The binder covered a broad, mostly helical surface of an RNA polymerase sigma factor from Bacteroidota, where exposed hydrophobic side chains lay among acidic and basic ones. Every structure and binding outcome described here was computed rather than measured.

Target sequence: MKSKGSLSVSDESIARLLCDDNHVEEAIRLIMKKYGERLYWHIRRMVVVHDDAEDALQETMINVFKYRNTYSNEFPLSSWLYKIATNEGLKLLKNRAGYNLSIDDLGDSLKNSVRAEAGPDADEILILLQEAIALLPTKQKMVFNLRYYDDKSYEEIHRIVGDSINTLKTNYHYAVQKIKKYIEEHQL

Starting minibinder, 67 residues: DEDEDEEEDLLFALFFKEMKEARKDHGGDEDDDEEFKKELIKILRRFIKMYMKVKFRDKRPLFPPNQ

Here is the predicted structure of the unmutated complex.
Amino acid sequence: MKSKGSLSVSDESIARLLCDDNHVEEAIRLIMKKYGERLYWHIRRMVVVHDDAEDALQETMINVFKYRNTYSNEFPLSSWLYKIATNEGLKLLKNRAGYNLSIDDLGDSLKNSVRAEAGPDADEILILLQEAIALLPTKQKMVFNLRYYDDKSYEEIHRIVGDSINTLKTNYHYAVQKIKKYIEEHQL
Amino acid sequence: DEDEDEEEDLLFALFFKEMKEARKDHGGDEDDDEEFKKELIKILRRFIKMYMKVKFRDKRPLFPPNQ
């Protein structure tokens, strides 16, 4: 009898519960079940280190709770959740960079973390891909990850990160070109 | 995984219970709302940490399944 029917609750229903103080705990539960893993991996691809991704997801959910009454149905719930998660990932990276560096100066550090975070059986091509992504400027990395891994449209990405659609398309193109070059230079 | 789902359900039940008890103890005094909000955030923070330990304990390698 095991049917894998869809049991997902609509984002509209979740948003109604989130903005109702009597049901906010249920909304948190539903967000974690529906989005928790996706948000974790979105953050993880930004910060690379597992413990850092956990910390940023924790702060993401705290901010979802704290700012729930600012949510507007004119903004899709998924876009709002990804926007908060993106901001927490960026905040963590800024703290790692400290006063003297920008986030974009962390490329080599993030690249080196890729091999340390890869499992013992990791495919070398996947390692090269993640190293290439780690080296990308932040705006190029964001649009690439959201398009490639999360299947977001440019309109959705615009809602998440704020860049114009034309800027997003350009940065995606540059990201693809840089990734291809990196893999070609390091392939076996 | 049925065991993972049972652990998640227990964690949610504990979360709901702690939040309900915190709301019951608050008494509705608006002068204490900042301390009440801090208490709720502490409960939530602990819950999210515990939930991630259950949900992601086997996903430490960087490469999730790529769809």
């Amino acid at each position: 009898m095991k049917s894998k029917g869809s049991l997902s609750v609509s984002d509209e229903s979740i948003a109604r519960l989130l903005c109702d103080d009597n049901h906010v705990e249920e909304a948190i539960r539903l967000i974690m079940k529906k989005y928790g893993e996706r948000l974790y991996w979105h953050i993880r691809r930004m910060v690379v280190v597992h413990d850092d991704a956990e910390d940023a997801l924790q702060e993401t959910m705290i901010n979802v709770f704290k700012y729930r009454n600012t949510y507007s149905n004119e903004f899709p719930l998924s876009s709002w959740l990804y926007k908060i998660a993106t901001n927490e990932g960026l905040k963590l990276l800024k703290n790692r960079a400290g006063y003297n560096l920008s986030i974009d100066d962390l490329g080599d550090s993030l690249k080196n973390s890729v091999r340390a975070e890869a499992g013992p059986d990791a495919d070398e091509i996947l390692i090269l891909l993640q190293e290439a992504i780690a080296l990308l400027p932040t705006k190029q990395k964001m649009v690439f990850n959201l398009r490639y891994y999360d299947d977001k449209s440019y309109e959705e990405i615009h809602r998440i990160v704020g860049d114009s659609i034309n800027t997003l398309k350009t940065n995606y193109h540059y990201a693809v070109q840089k990734i291809k070059k990196y893999i070609e230079e390091h392939q076996l | 995984d049925e065991d993972e789902d049972e652990e998640e359900d227990l964690l949610f039940a504990l979360f709901f219970k702690e939040m309900k008890e915190a709301r019951k103890d608050h008494g509705g005094d608006e002068d204490d709302d900042e301390e009440f909000k801090k208490e709720l955030i502490k409960i939530l923070r602990r819950f999210i940490k515990m939930y991630m330990k259950v949900k992601f304990r086997d996903k430490r390698p960087l490469f999730p399944p790529n769809q």

The binder's first helix lay along target Glu25 to Lys33. Its second helix covered target Met32, Gln58, Ile62 and Phe65, and its tail loop reached across target Arg44 to Glu117 and Gln130.

Round 1 tested Phe15Leu+Leu62Tyr on the starting design. Binder Phe15, in the first helix, had touched target Glu25 and Ile28, while Leu62 in the tail had lain against target Arg44, Val48, Val114, Glu117 and Gln130. When the pair was introduced, predicted binding declined, and the start remained the running best. Tyr62 added contact with target Arg45 and a hydrogen bond to Gln130, but Leu15 made no stable contact. The lost aromatic ring was a plausible cause, though neither substitution was tested alone.

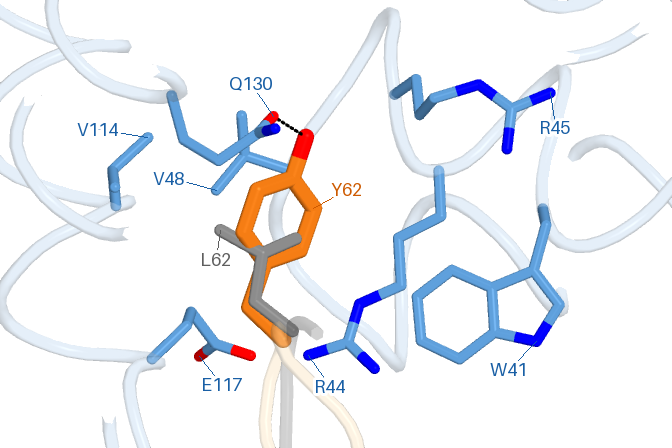
Leu62Tyr, with the old side chain in gray, the new in orange, and target residues including Arg44, Glu117 and Gln130 in blue. These views use one predicted model apiece and draw its polar contacts as dashes; a bond that most other predictions lack is treated as absent in the text.

Round 2 tested Met52Leu+Pro65Gln. Binder Met52, in the second helix, had touched target Glu54, Leu57 and Gln58, while Pro65 in the tail had no regular partner. After these substitutions, the predicted affinity was higher, and the variant became the running best. Leu52 kept the same neighbors and Gln65 stayed free, so the contacts did not explain the gain. Leucine may have filled the site with less flexibility to lose.

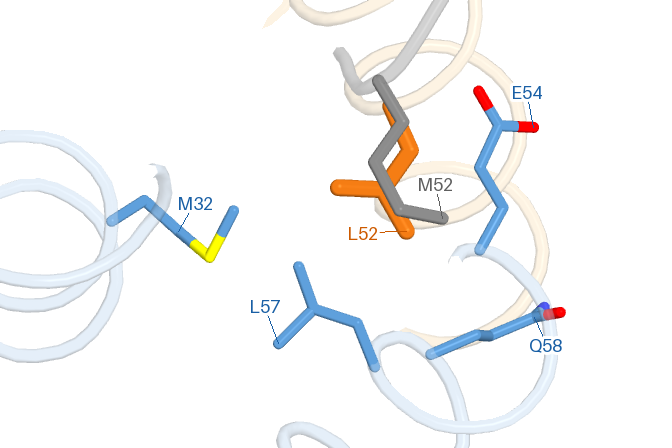
Met52Leu beside target Met32, Glu54, Leu57 and Gln58.

Round 3 tested Gly28Ala+Asp31Gly in the loop between the binder's helices, where neither residue had engaged the target. With this pair, the binder was expected to rank alongside the running best, which stayed in place, as it did after every tie. The new residues also made no lasting contact.

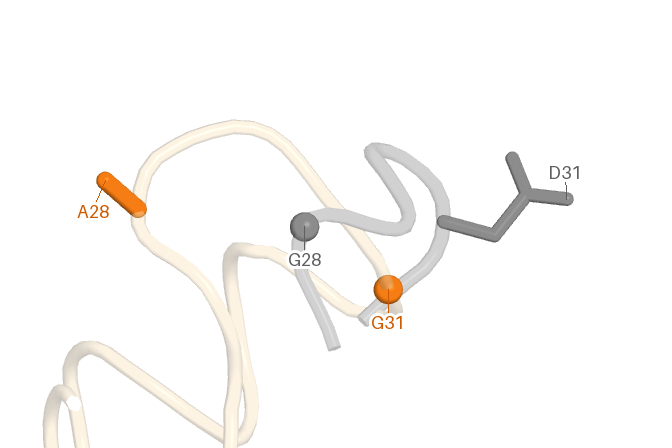
Gly28Ala+Asp31Gly, with the old binder laid onto the new pose and no target residue near enough to draw.

Round 4 tested Gly28Ala+Asn66Leu, at binder loop and tail positions that had lacked stable contacts. The variant brought no predicted gain and no loss. Leu66 only grazed target Leu126, probably burying too little surface to matter.

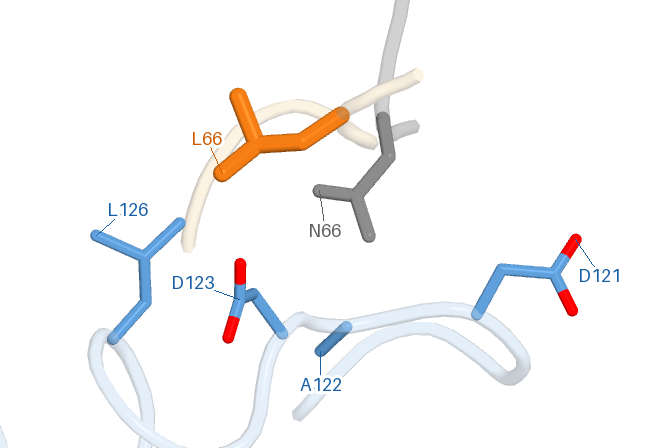
Asn66Leu near target Asp121, Ala122, Asp123 and Leu126.

Round 5 tested Ile48Leu+Lys59Trp. Binder Ile48, in the second helix, had touched target Met32, Gln58 and Met61. Lys59 in the tail had formed a salt bridge with target Glu37 and leaned on Trp41. When both substitutions entered the running best, modelled binding held steady. Leu48 traded target Met32 for Ile62, and Trp59 lay against target Glu37, Tyr40 and Trp41, keeping the backbone hydrogen bonds to Tyr40 and Arg44. Aromatic packing may have offset the lost salt bridge.

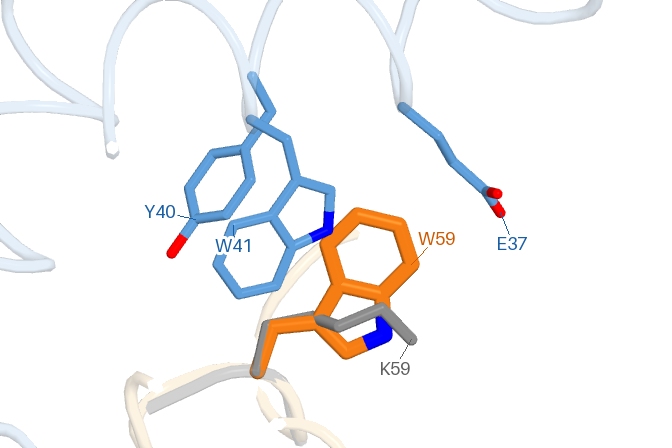
Lys59Trp beside target Glu37, Tyr40 and Trp41.

Round 6 tested Phe15Arg+Leu62Phe. Binder Phe15 had rested on target Glu25, and binder Leu62 on target Arg44, Val114, Glu117 and Gln130. After the change, the computed affinity was far lower. Phe62 added target Arg45 and Val48, but Arg15 found no partner, and binder Phe16, Met19 and Arg23 each lost a contact. This suggested that a charged residue at position 15 loosened the first helix.

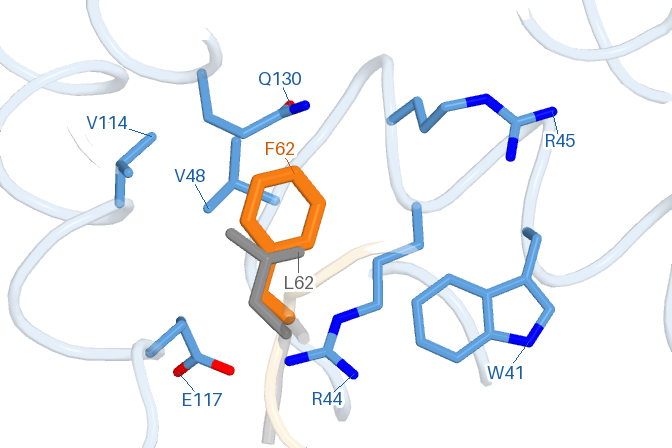
Leu62Phe among target Arg44, Arg45, Val48, Val114, Glu117 and Gln130.

Round 7 tested Arg23Lys+Phe56Leu. Binder Arg23, in the first helix, had made a salt bridge to target Glu25 and a hydrogen bond to the Asp21 backbone. Binder Phe56, in the second, had touched target Glu37, Tyr40 and Leu57. With these substitutions, the design was predicted to rank level with the running best. Lys23 kept both polar links, while the smaller Leu56 retained only target Tyr40, which apparently sufficed.

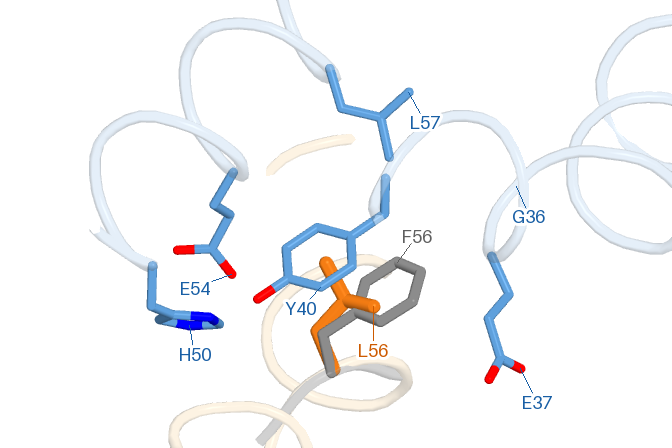
Phe56Leu near target Glu37, Tyr40 and Leu57.

Round 8 tested Phe12Tyr+Phe15Asn in the binder's first helix, whose two rings had touched target Arg29 and Glu25, respectively. The variant was dropped, as it was predicted to bind far worse. Tyr12 still met target Arg29, but Asn15 scarcely reached Glu25. A small polar residue was probably a poor replacement for the ring, although the added tyrosine hydroxyl could also have contributed.

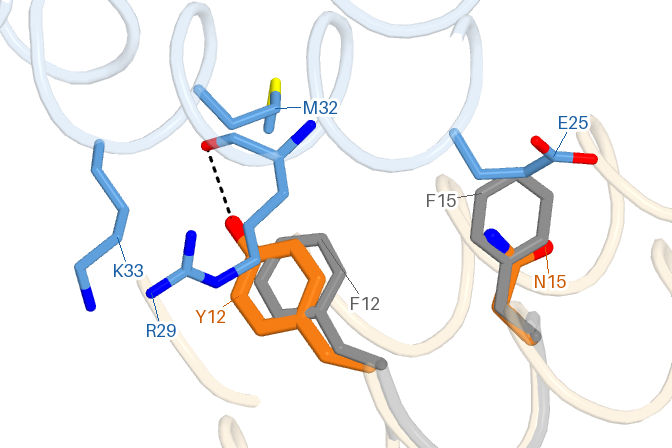
Phe12Tyr+Phe15Asn near target Glu25, Arg29, Met32 and Lys33.

Round 9 tested Gln65Phe+Asn66Asp, at binder tail positions with no persistent contacts. When they were introduced, predicted binding was unchanged. Neither the ring nor the acid found a partner on the target.

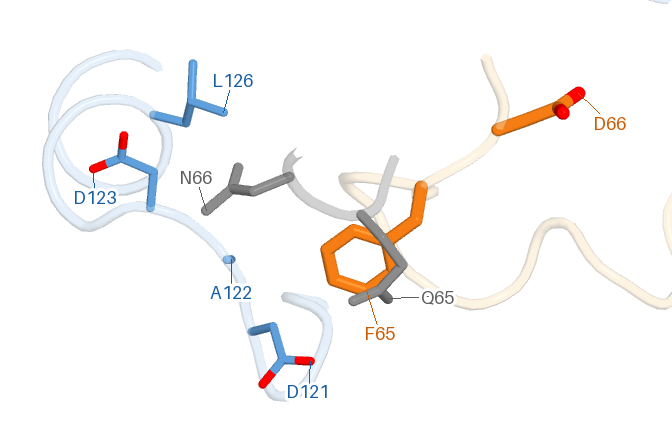
Gln65Phe+Asn66Asp with target Asp121, Ala122, Asp123 and Leu126.

Round 10 tested Phe16Lys+Ile48Leu. Binder Phe16, in the first helix, had touched target Glu25, Glu26 and Arg29, and binder Ile48 had touched target Met32, Gln58 and Met61. After the substitutions, the predicted affinity was higher, and this design became the running best. Lys16 touched only target Glu25, Leu48 again exchanged target Met32 for Ile62, and binder Lys55 picked up Met32. Lysine may have suited the acidic patch even without a salt bridge. Leu48 had earlier been part of a tie, which hinted at a role for Lys16 but did not isolate it.

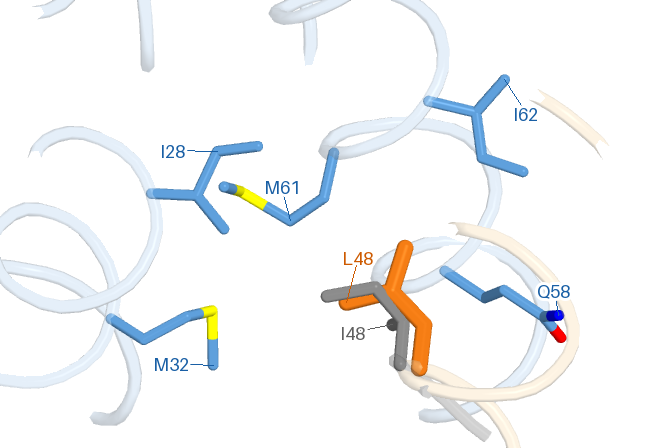
Ile48Leu among target Ile28, Met32, Gln58, Met61 and Ile62.

Round 11 tested Phe56Leu+Arg60Ala. Binder Phe56 had touched target Gly36, Glu37, Tyr40 and Leu57, and Arg60 in the tail had met target Arg44, His50 and Asp51. With this pair, the binder was expected to match the running best. Leu56 kept only target Tyr40. Ala60 lost the salt bridge to target Asp51 but retained the His50 contact and a backbone hydrogen bond to Arg44, suggesting that the charge was dispensable.

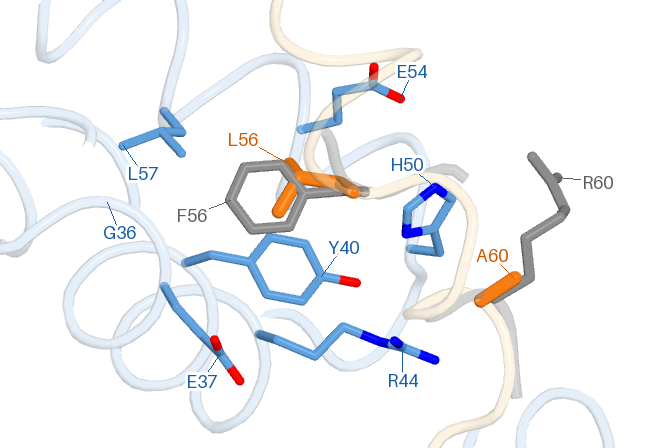
Phe56Leu+Arg60Ala near target Tyr40, Arg44, His50 and Leu57.

Round 12 tested Phe15Ile+Leu62Ala. Binder Phe15 had touched target Glu25, while binder Leu62 had sat among target Arg44, Val114 and Gln130, its backbone hydrogen-bonded to that of Glu117. The variant was set aside, with weaker predicted binding. Both new residues only brushed the target, and the backbone bond disappeared. Lost bulk at either site could have been responsible.

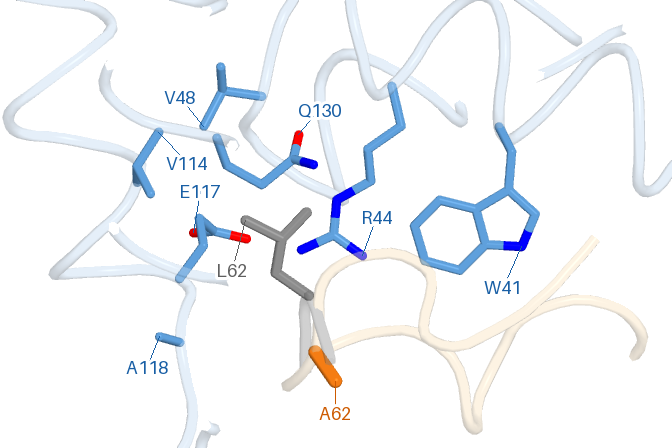
Leu62Ala near target Trp41, Arg44, Val114, Glu117 and Gln130.

Round 13 tested Arg23Lys+Phe36Ile. Binder Arg23 had linked to target Asp21 and Glu25, whereas Phe36, in the binder's second helix, had no steady partner there or elsewhere on the target. When these entered the running best, computed binding held steady. Lys23 preserved both links, presumably because it kept the positive charge, and Ile36 stayed out of the interface.

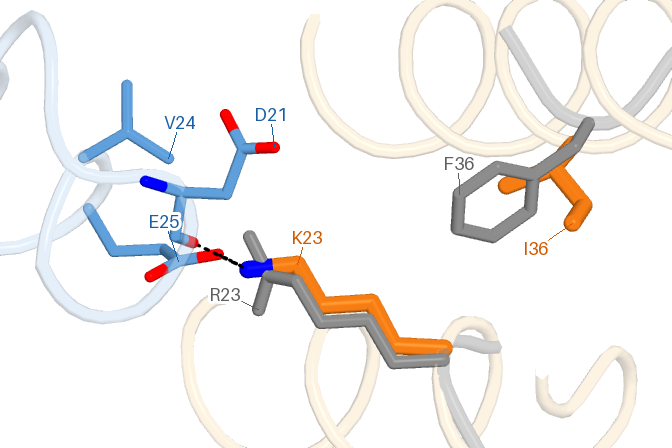
Arg23Lys+Phe36Ile with target Asp21, Val24 and Glu25.

Round 14 tested Phe15Arg+Phe56Tyr. Binder Phe15 had touched target Glu25, and binder Phe56 the target patch around Tyr40. After this change, the predicted affinity was far lower. The binder could not be placed reliably, so no contacts could explain the loss. Arg15 had also featured in an earlier large decline and was the likelier cause, though Tyr56 was not cleared.

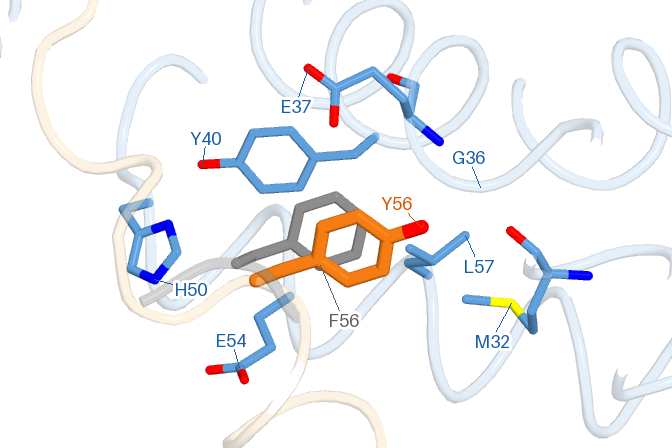
Phe56Tyr with target Gly36, Glu37, Tyr40 and Leu57.

Round 15 tested Arg23Lys+Asn66Gln. Binder Arg23 had held target Asp21 and Glu25, and binder Asn66 had been unengaged. With both substitutions, the design was predicted to rank alongside the running best. Lys23 again reproduced the arginine's interactions and Gln66 remained free, as suited two conservative changes.

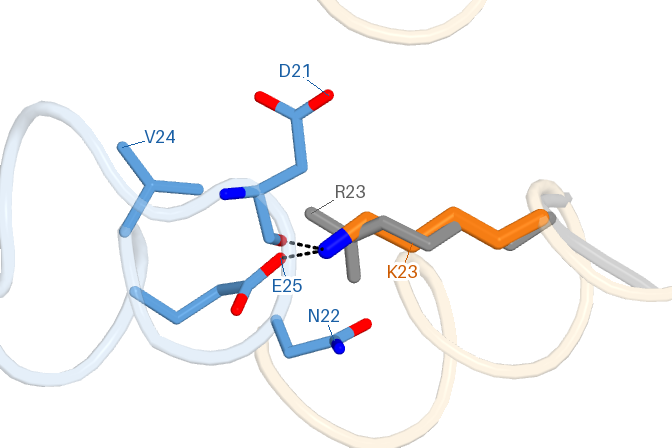
Arg23Lys beside target Asp21, Asn22, Val24 and Glu25.

Round 16 tested Arg60Ser+Leu62Tyr. Binder Arg60 had contacted target Arg44, His50 and Asp51, and binder Leu62 the site between target Arg44 and Gln130. The variant showed neither gain nor loss in predicted binding. Ser60 kept only the backbone bond to target Arg44, while Tyr62 added target Trp41, Arg45, Val48 and a hydrogen bond to Gln130. The two effects may have cancelled, but the tolerance of Tyr62 pointed to Leu15 as the problem in round 1.

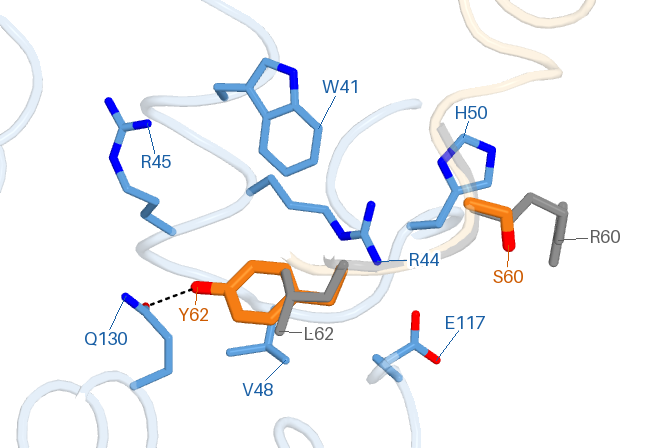
Arg60Ser+Leu62Tyr among target Trp41, Arg44, His50, Glu117 and Gln130.

The best design overall came from round 10 and carried Phe16Lys+Ile48Leu+Met52Leu+Pro65Gln. It was predicted to bind better than the start, and its interface was modelled with confidence.

Final sequence: DEDEDEEEDLLFALFKKEMKEARKDHGGDEDDDEEFKKELIKILRRFLKMYLKVKFRDKRPLFPQNQ

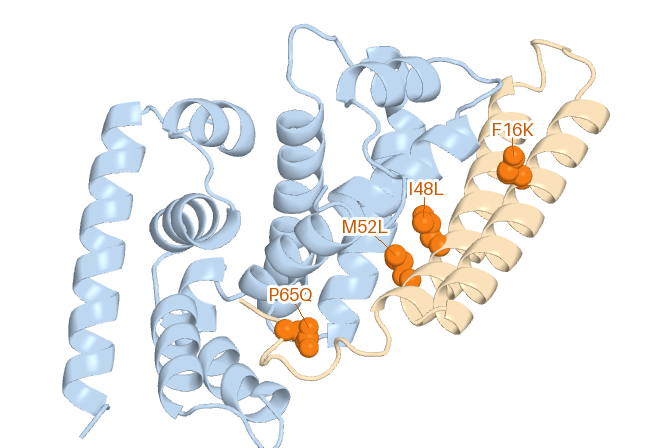
The final complex, with the target in pale blue, the binder in pale orange and the side chains that differ from the start as orange spheres.

In the binder's first helix, the predictions favored Phe15 against target Glu25, with Phe12 and Met19 alongside, lysine at 16 and either arginine or lysine at 23. In the second helix they favored a hydrophobic face over target Met32, Leu57, Met61, Ile62 and Phe65. This was formed by binder Leu48 and Leu52, each adopted as half of a pair, and by Leu40, Ile41, Leu44 and Tyr51, which were never varied. Binder Arg45, paired with target Glu59, and binder Phe63, against target Leu126 and Ile127, also went untested.

In the tail, the predictions were consistent with a need for backbone hydrogen bonds at binder positions 59 and 60 rather than particular side chains, and for a bulky residue such as leucine or tyrosine at 62. Position 56 accepted leucine, and changes at 28, 31, 36 and 66 offered no evident benefit. Above all, the predictions argued against replacing binder Phe15. Although it was never changed alone, every variant without it fared worse, and far worse when the replacement was polar or charged.